# Substitutions in a nanobody against an excisionase family DNA binding protein

The target is an excisionase family DNA binding domain-containing protein from Actinomycetes: MTNPRHRTDNEQLLTPSEVATLFRVDPKTVTRWAKAGKLTSIRTLGGHRRYRESEVRSLLEGNTNHTLG

The starting nanobody, numbered sequentially rather than by an antibody scheme: QVKLQESGGGLVQPGESLTLSCAVSVRSLRGFQMGWYRQAPGKQREMVASILILGGTNYLDSVKGRFTVSRDNTKNTVKLQMNSLKPEDTAIYYCNAARYLGGGWYDYWGQGTQVTVSS

Here is the predicted structure of the unmutated complex.
């Protein structure tokens, strides 16, 4: 299956709150995952964490594809 | 089960290099976030380096520029190149594989390999 993100050069960055909403967790949990090395965090000039949408959605897609064993 | 076996640890002098390797018993690493953690006596285990499913890397600040993590999805191996080793790097190093499934993380750990940098 062709990955739709493969067809664009633009990469959207998500805030901790946006990631938290997608995973149904709080933003502190998302930050804890990043500190544990489970997400790549990108710092803005102001020092705020951002996350690549492609990486986040790959985790969500893998979760769906593997839930049945 | 996912099984991980670390190798490459040892005793070295400050400034020397070591390469750690982790062999992972899976059909493919493609779905796994991979990482190296370390734990020194009396300290909490800490993330040293990780390499994620799309190739992104994370490093502990104190090892940035000295350590390089890499993965080979065809050989199901992950490596940690450790250059310019310091006594502070002395620890047991653990390989970790993590997969997000069913609303949670599944983490798998190796037994660890000792790295000792003489003081």
């Amino acid at each position: 299956m062709t990955n739709p993100r493969h067809r664009t050069d633009n990469e959207q960055l998500l805030t901790p709150s946006e990631v938290a909403t997608l995973f149904r967790v709080d933003p502190k949990t998302v930050t804890r995952w990043a500190k544990a090395g489970k997400l790549t965090s990108i710092r803005t000039l102001g020092g705020h964490r951002r996350y690549r949408e492609s990486e986040v959605r790959s985790l969500l897609e893998g979760n769906t594809n593997h839930t049945l064993g | 089960q996912v099984k991980l076996q670390e190798s490459g640890g040892g005793l070295v002098q400050p400034g020397e290099s070591l390469t750690l390797s982790c062999a992972v018993s899976v059909r493919s690493l493609r779905g796994f976030q991979m990482g190296w953690y370390r734990q020194a006596p009396g300290k909490q285990r800490e993330m040293v380096a990780s390499i994620l499913i799309l190739g992104g890397t994370n490093y502990l600040d104190s090892v940035k520029g000295r350590f390089t993590v890499s993965r080979d999805n065809t050989k199901n191996t992950v490596k940690l190149q450790m250059n310019s080793l310091k006594p502070e790097d002395t620890a047991i190093y653990y390989c970790n594989a993590a997969r997000y499934l069913g609303g949670g993380w599944y983490d798998y750990w190796g037994q660890g390999t000792q790295v000792t940098v003489s003081s």

The binder's CDR3 sets Tyr100 and Trp105 against a largely hydrophobic patch that includes target Phe23, Trp33 and Leu59. CDR2 lies against the target helix bearing Ser54, Glu55 and Ser58, while polar binder side chains hydrogen-bond to the target backbone from Ala36 to Lys38. All structures and binding effects here come from computation, not experiment.

## Ser50Asp and Asn58Ser

In CDR2, Ser50 hydrogen-bonds to the backbone of target Gly37, and Asn58 grazes the same loop. This variant ranks about level with the start, which remains the working design. The binder sits differently and neither new residue holds a steady contact, so the contacts do not explain the tie.

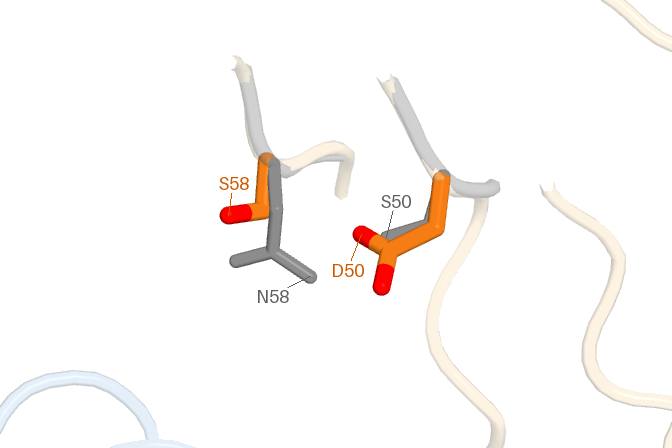
Asn58Ser and Ser50Asp with the old binder laid onto the new pose, old side chains gray and new ones orange, and no target residue (otherwise blue) close enough to draw. Throughout, dashed lines are the polar contacts of just the one model drawn; the discussion ignores those that don't recur across predictions.

## Ser50Asn

Binder Ser50, the partner of target Gly37, now changes alone. The substitution is predicted to stabilize the complex and enters the working design. Asparagine keeps the backbone hydrogen bond, perhaps with better geometry from its longer amide. Elsewhere, binder Ile53 gains target Glu55, while a few contacts lapse, including binder Tyr37's bond to target Ala36.

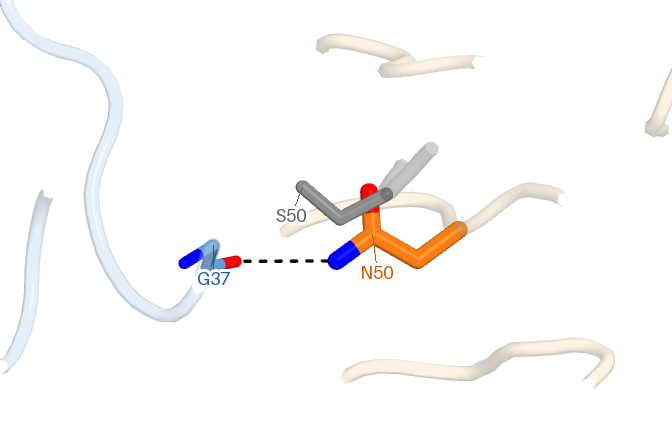
Ser50Asn beside target Gly37.

## Ile53Gly

Ile53 in CDR2 rests against target Glu55, Ser58 and Leu59. With glycine the design ranks worse, so isoleucine stays. No lasting contact remains at this position, which suggests that the helix face needs a side chain to cover it.

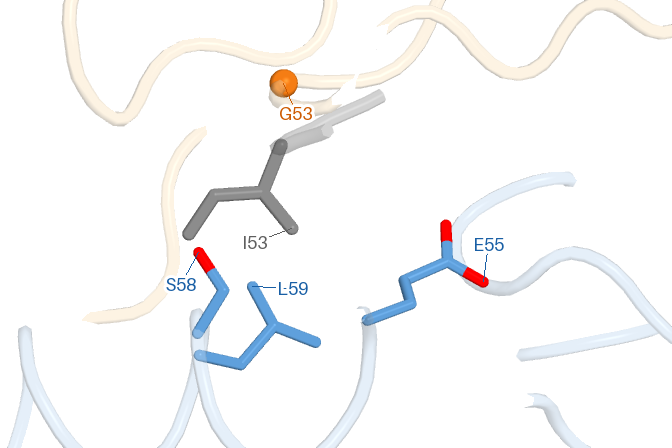
Ile53Gly with target Glu55, Ser58 and Leu59.

## Leu54Val and Leu101Phe

CDR2's Leu54 lies against target Ser54 and Glu55, while CDR3's Leu101 has no steady partner at this stage. The predicted effect of the pair is negative, and both are dropped. Phenylalanine reaches target His66, but valine only skims the helix, the pose shifts, and binder Leu52 and Ile53 lose contacts. Looser CDR2 packing is a plausible cause, though either substitution could be responsible.

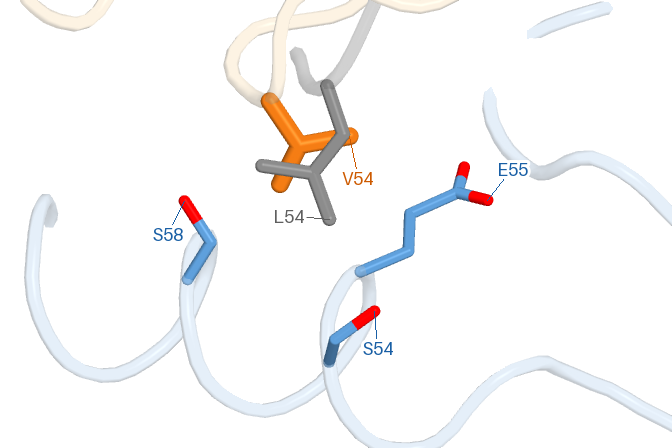
Leu54Val with target Ser54, Glu55 and Ser58.

## Asn58Gly and Leu101Ile

Binder Asn58 brushes target Gly37, and binder Leu101 still lacks a firm partner. The variant ranks worse and is set aside. Its placement on the target is too uncertain for contacts to explain why.

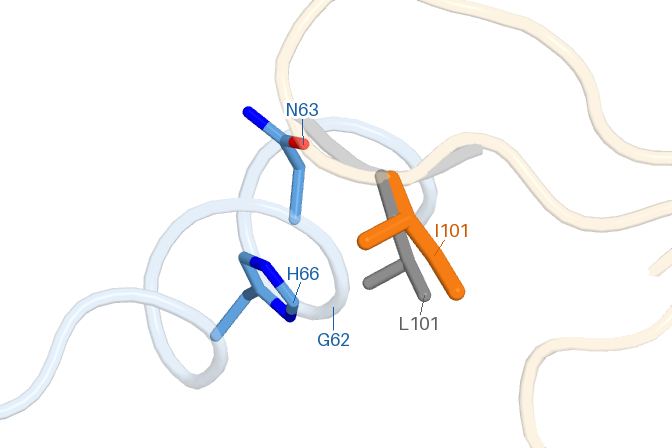
Leu101Ile near target Gly62, Asn63 and His66.

## Gly31Tyr

Gly31 in CDR1 has no side chain and no consistent contact. Tyrosine here ranks better and is carried forward. It hydrogen-bonds to target Glu61 and Asn65 and lies against both, as well as Gly62 and Leu68. As the pose shifts, binder Arg30 forms a salt bridge with target Glu61, and binder Arg99 bonds to the backbone of target Gly62. A ring tipped with a hydroxyl probably suits this junction of helix and tail because it fills space while satisfying polar groups.

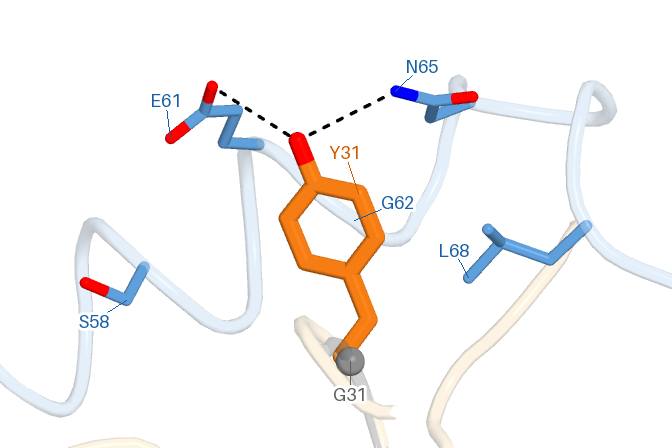
Gly31Tyr among target Ser58, Glu61, Gly62, Asn65 and Leu68.

## Leu54Met

Binder Leu54 still leans on target Ser54 and Glu55. Methionine leaves the ranking essentially unchanged, and leucine stays. It touches the same two residues, as one might expect of a similarly sized hydrophobic side chain.

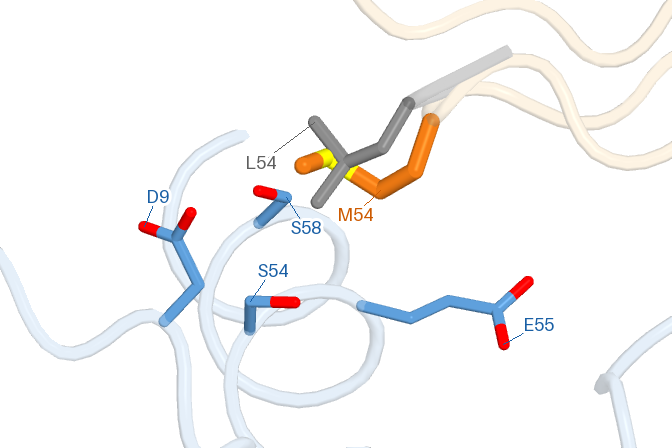
Leu54Met with target Asp9, Ser54, Glu55 and Ser58.

## Arg27Ser

Arg27 in CDR1 lies against Leu68 in the target's tail. The predicted effect of serine is neutral, and it is not adopted. It only grazes target Leu68 and Gly69, so arginine's packing seems to contribute little.

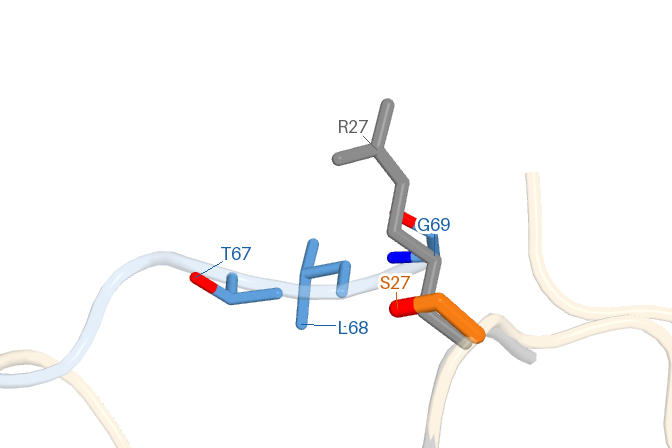
Arg27Ser beside target Thr67, Leu68 and Gly69.

## Arg27Leu

Next, leucine replaces the same binder arginine beside target Leu68. The variant ties with the working design, which stands. Leucine preserves the contact without the charge, implying that the charge is dispensable.

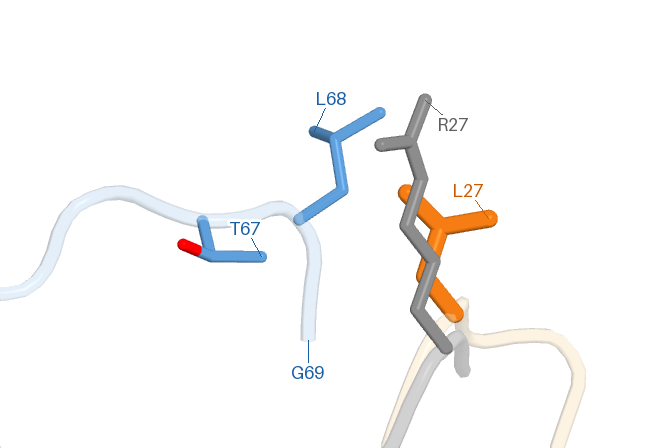
Arg27Leu beside target Thr67, Leu68 and Gly69.

## Arg27Thr

Threonine puts a short, branched side chain where binder Arg27 meets target Leu68. The ranking hardly moves, and arginine is retained. The contact becomes faint, again suggesting a tolerant position.

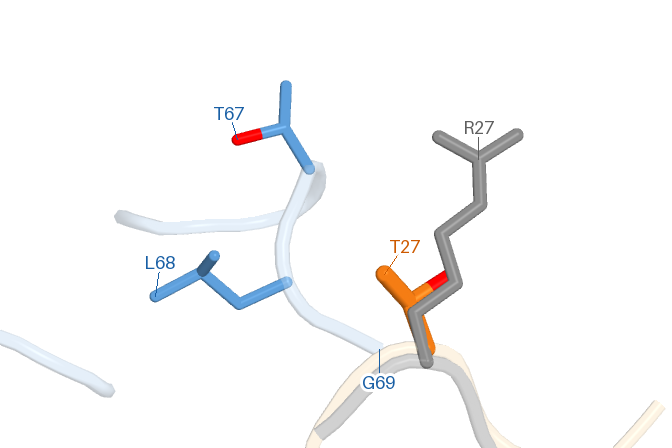
Arg27Thr beside target Thr67, Leu68 and Gly69.

## Tyr31His and Phe32Leu

In CDR1, Tyr31 bonds to target Glu61 and Asn65, and Phe32 touches target Leu68. Together these substitutions are predicted to destabilize the complex, and neither is kept. Leucine maintains the Leu68 contact. Histidine still meets target Glu61 and Gly62, but trades tyrosine's hydrogen bonds for one to the backbone of target Ser58. CDR3 also loses contacts with target Asn63, Asn65 and His66, so the smaller ring may be too short to hold the tail in place.

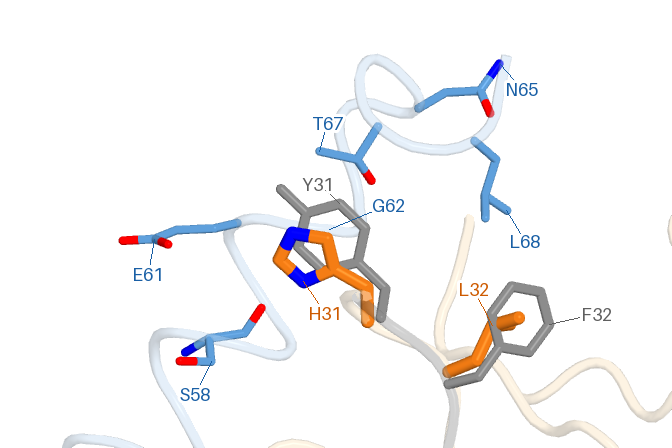
Tyr31His and Phe32Leu with target Ser58, Glu61, Gly62, Asn65 and Leu68.

## Leu54Phe and Leu101Asn

Binder Leu54 covers target Ser54 and Glu55, and binder Leu101 now rests on target His66. This variant ranks far worse and is discarded. Phenylalanine keeps the helix contacts and adds target Ser58, but asparagine leaves His66 and merely brushes Asn63 and Leu68. Binder Tyr31 loses target Asn65, and binder Gly102 loses a backbone bond to target Asn63. A loosened tail may be the cause, although the two substitutions cannot be separated.

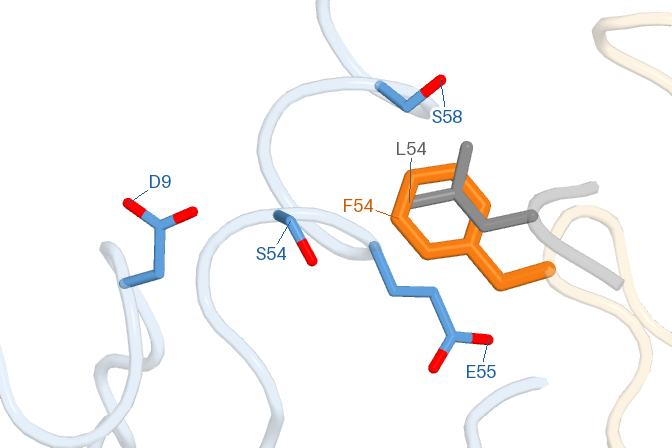
Leu54Phe with target Asp9, Ser54, Glu55 and Ser58.

## Phe32Leu

Binder Phe32, which contacts target Leu68, changes by itself this time. No real difference is predicted, and phenylalanine stays. Leucine makes only glancing contact with Leu68, so the ring appears unnecessary. This points to Tyr31His, alone or in combination, as the liability in the earlier pair.

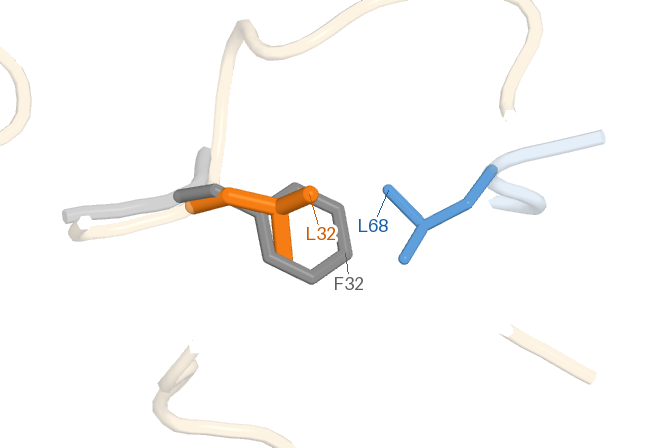
Phe32Leu beside target Leu68.

## Gln33Asn and Gly56Asp

CDR1's Gln33 lies against target Lys38 and bonds to its backbone, while CDR2's Gly56 has no steady partner. The predicted effect is positive, and both substitutions join the working design. Asparagine keeps the backbone bond but gives up the packing. Aspartate nestles against target Thr40, hydrogen-bonds to it and forms a salt bridge with target Arg52. These gains plausibly outweigh repulsion from nearby target Glu55, but no variant isolates either substitution.

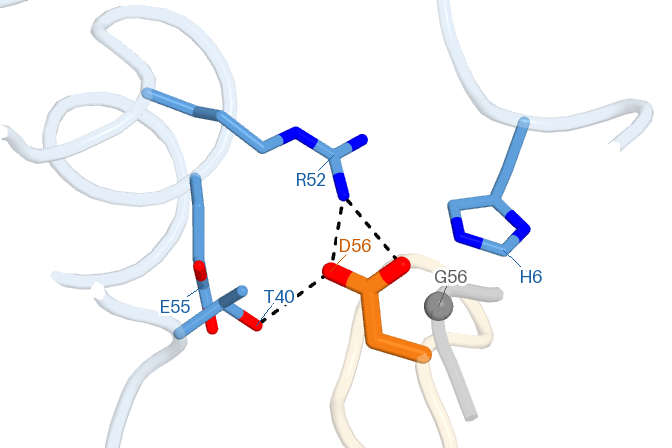
Gly56Asp with target His6, Thr40, Arg52 and Glu55.

## Arg27Ser, with Asn33 and Asp56 in place

Binder Arg27 now lies along target Leu68 and Gly69 and bonds to the backbone of each. Serine ranks about the same, leaving the working design as it is. It only skims target Thr67 and Leu68, so even arginine's added bonds seem to count for little, perhaps because the chain end is mobile.

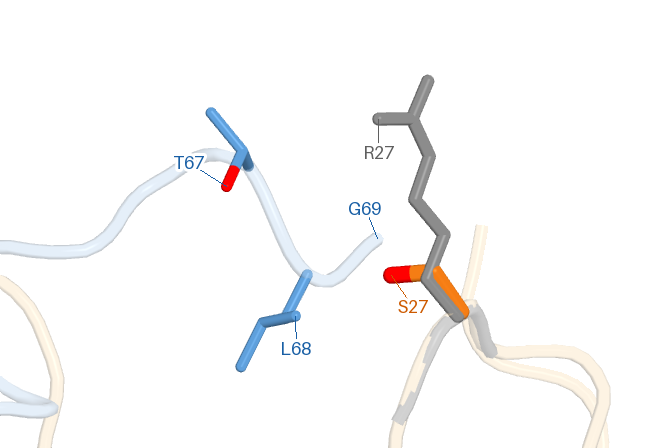
Arg27Ser in the updated design, with target Thr67, Leu68 and Gly69.

## Leu54Met, with Asn33 and Asp56 in place

Binder Leu54 continues to meet target Ser54 and Glu55. Methionine is predicted neither to stabilize nor to destabilize the complex appreciably, and is not kept. It retains only Glu55, while binder Tyr100 gains a backbone bond to target Asn63 and binder Arg27 loses its packing against target Gly69. These small changes may cancel.

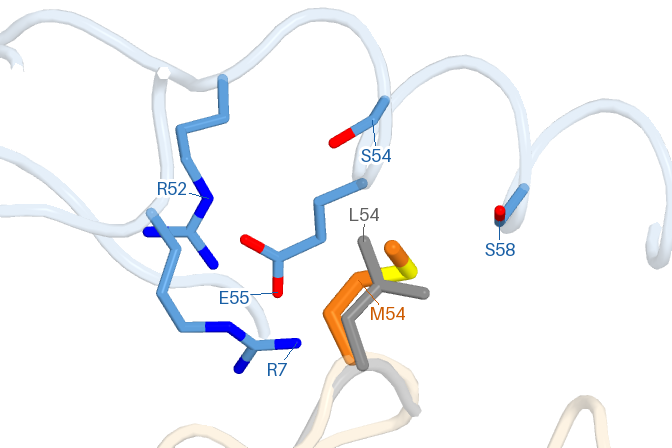
Leu54Met with target Arg7, Arg52, Ser54, Glu55 and Ser58.

## The final design

The best design carries Gly31Tyr, Gln33Asn, Ser50Asn and Gly56Asp. It ranks far better than the start, and its interface is predicted with confidence.

Its sequence: QVKLQESGGGLVQPGESLTLSCAVSVRSLRYFNMGWYRQAPGKQREMVANILILGDTNYLDSVKGRFTVSRDNTKNTVKLQMNSLKPEDTAIYYCNAARYLGGGWYDYWGQGTQVTVSS

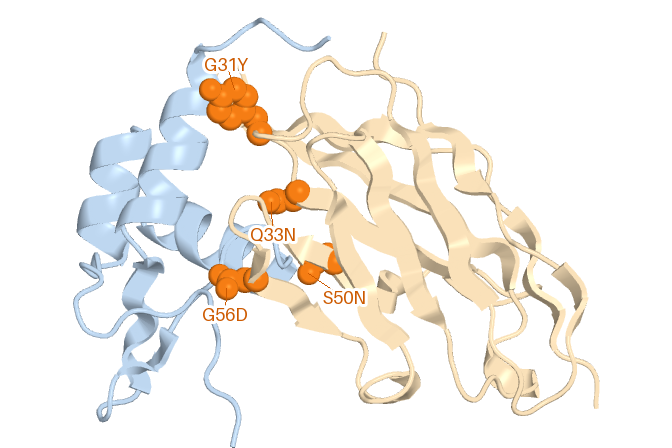
The final complex, with the target pale blue, the binder pale orange and the side chains that differ from the start as orange spheres.

## What this target wants from a binder

The predictions favor tyrosine at binder position 31, reaching target Glu61 and Asn65, and asparagine at 50, bonding to the backbone of target Gly37. They also favor binder Asn33 and Asp56 as a pair, with the amide on the backbone of target Lys38 and the carboxylate beside target Thr40 and Arg52.

Against the target helix, the models favor aliphatic bulk: isoleucine at binder position 53, and leucine or methionine at 54. The binder's aromatic Tyr100 and Trp105 cover the patch around target Trp33, though neither is ever varied. Binder positions 27 and 32 tolerate the single substitutions tried.

The predictions argue against stripping the side chain from binder position 53 and, probably, against histidine at 31. Binder Leu101 is safest left alone, since every variant that changes it ranks worse, although each also carries a second substitution.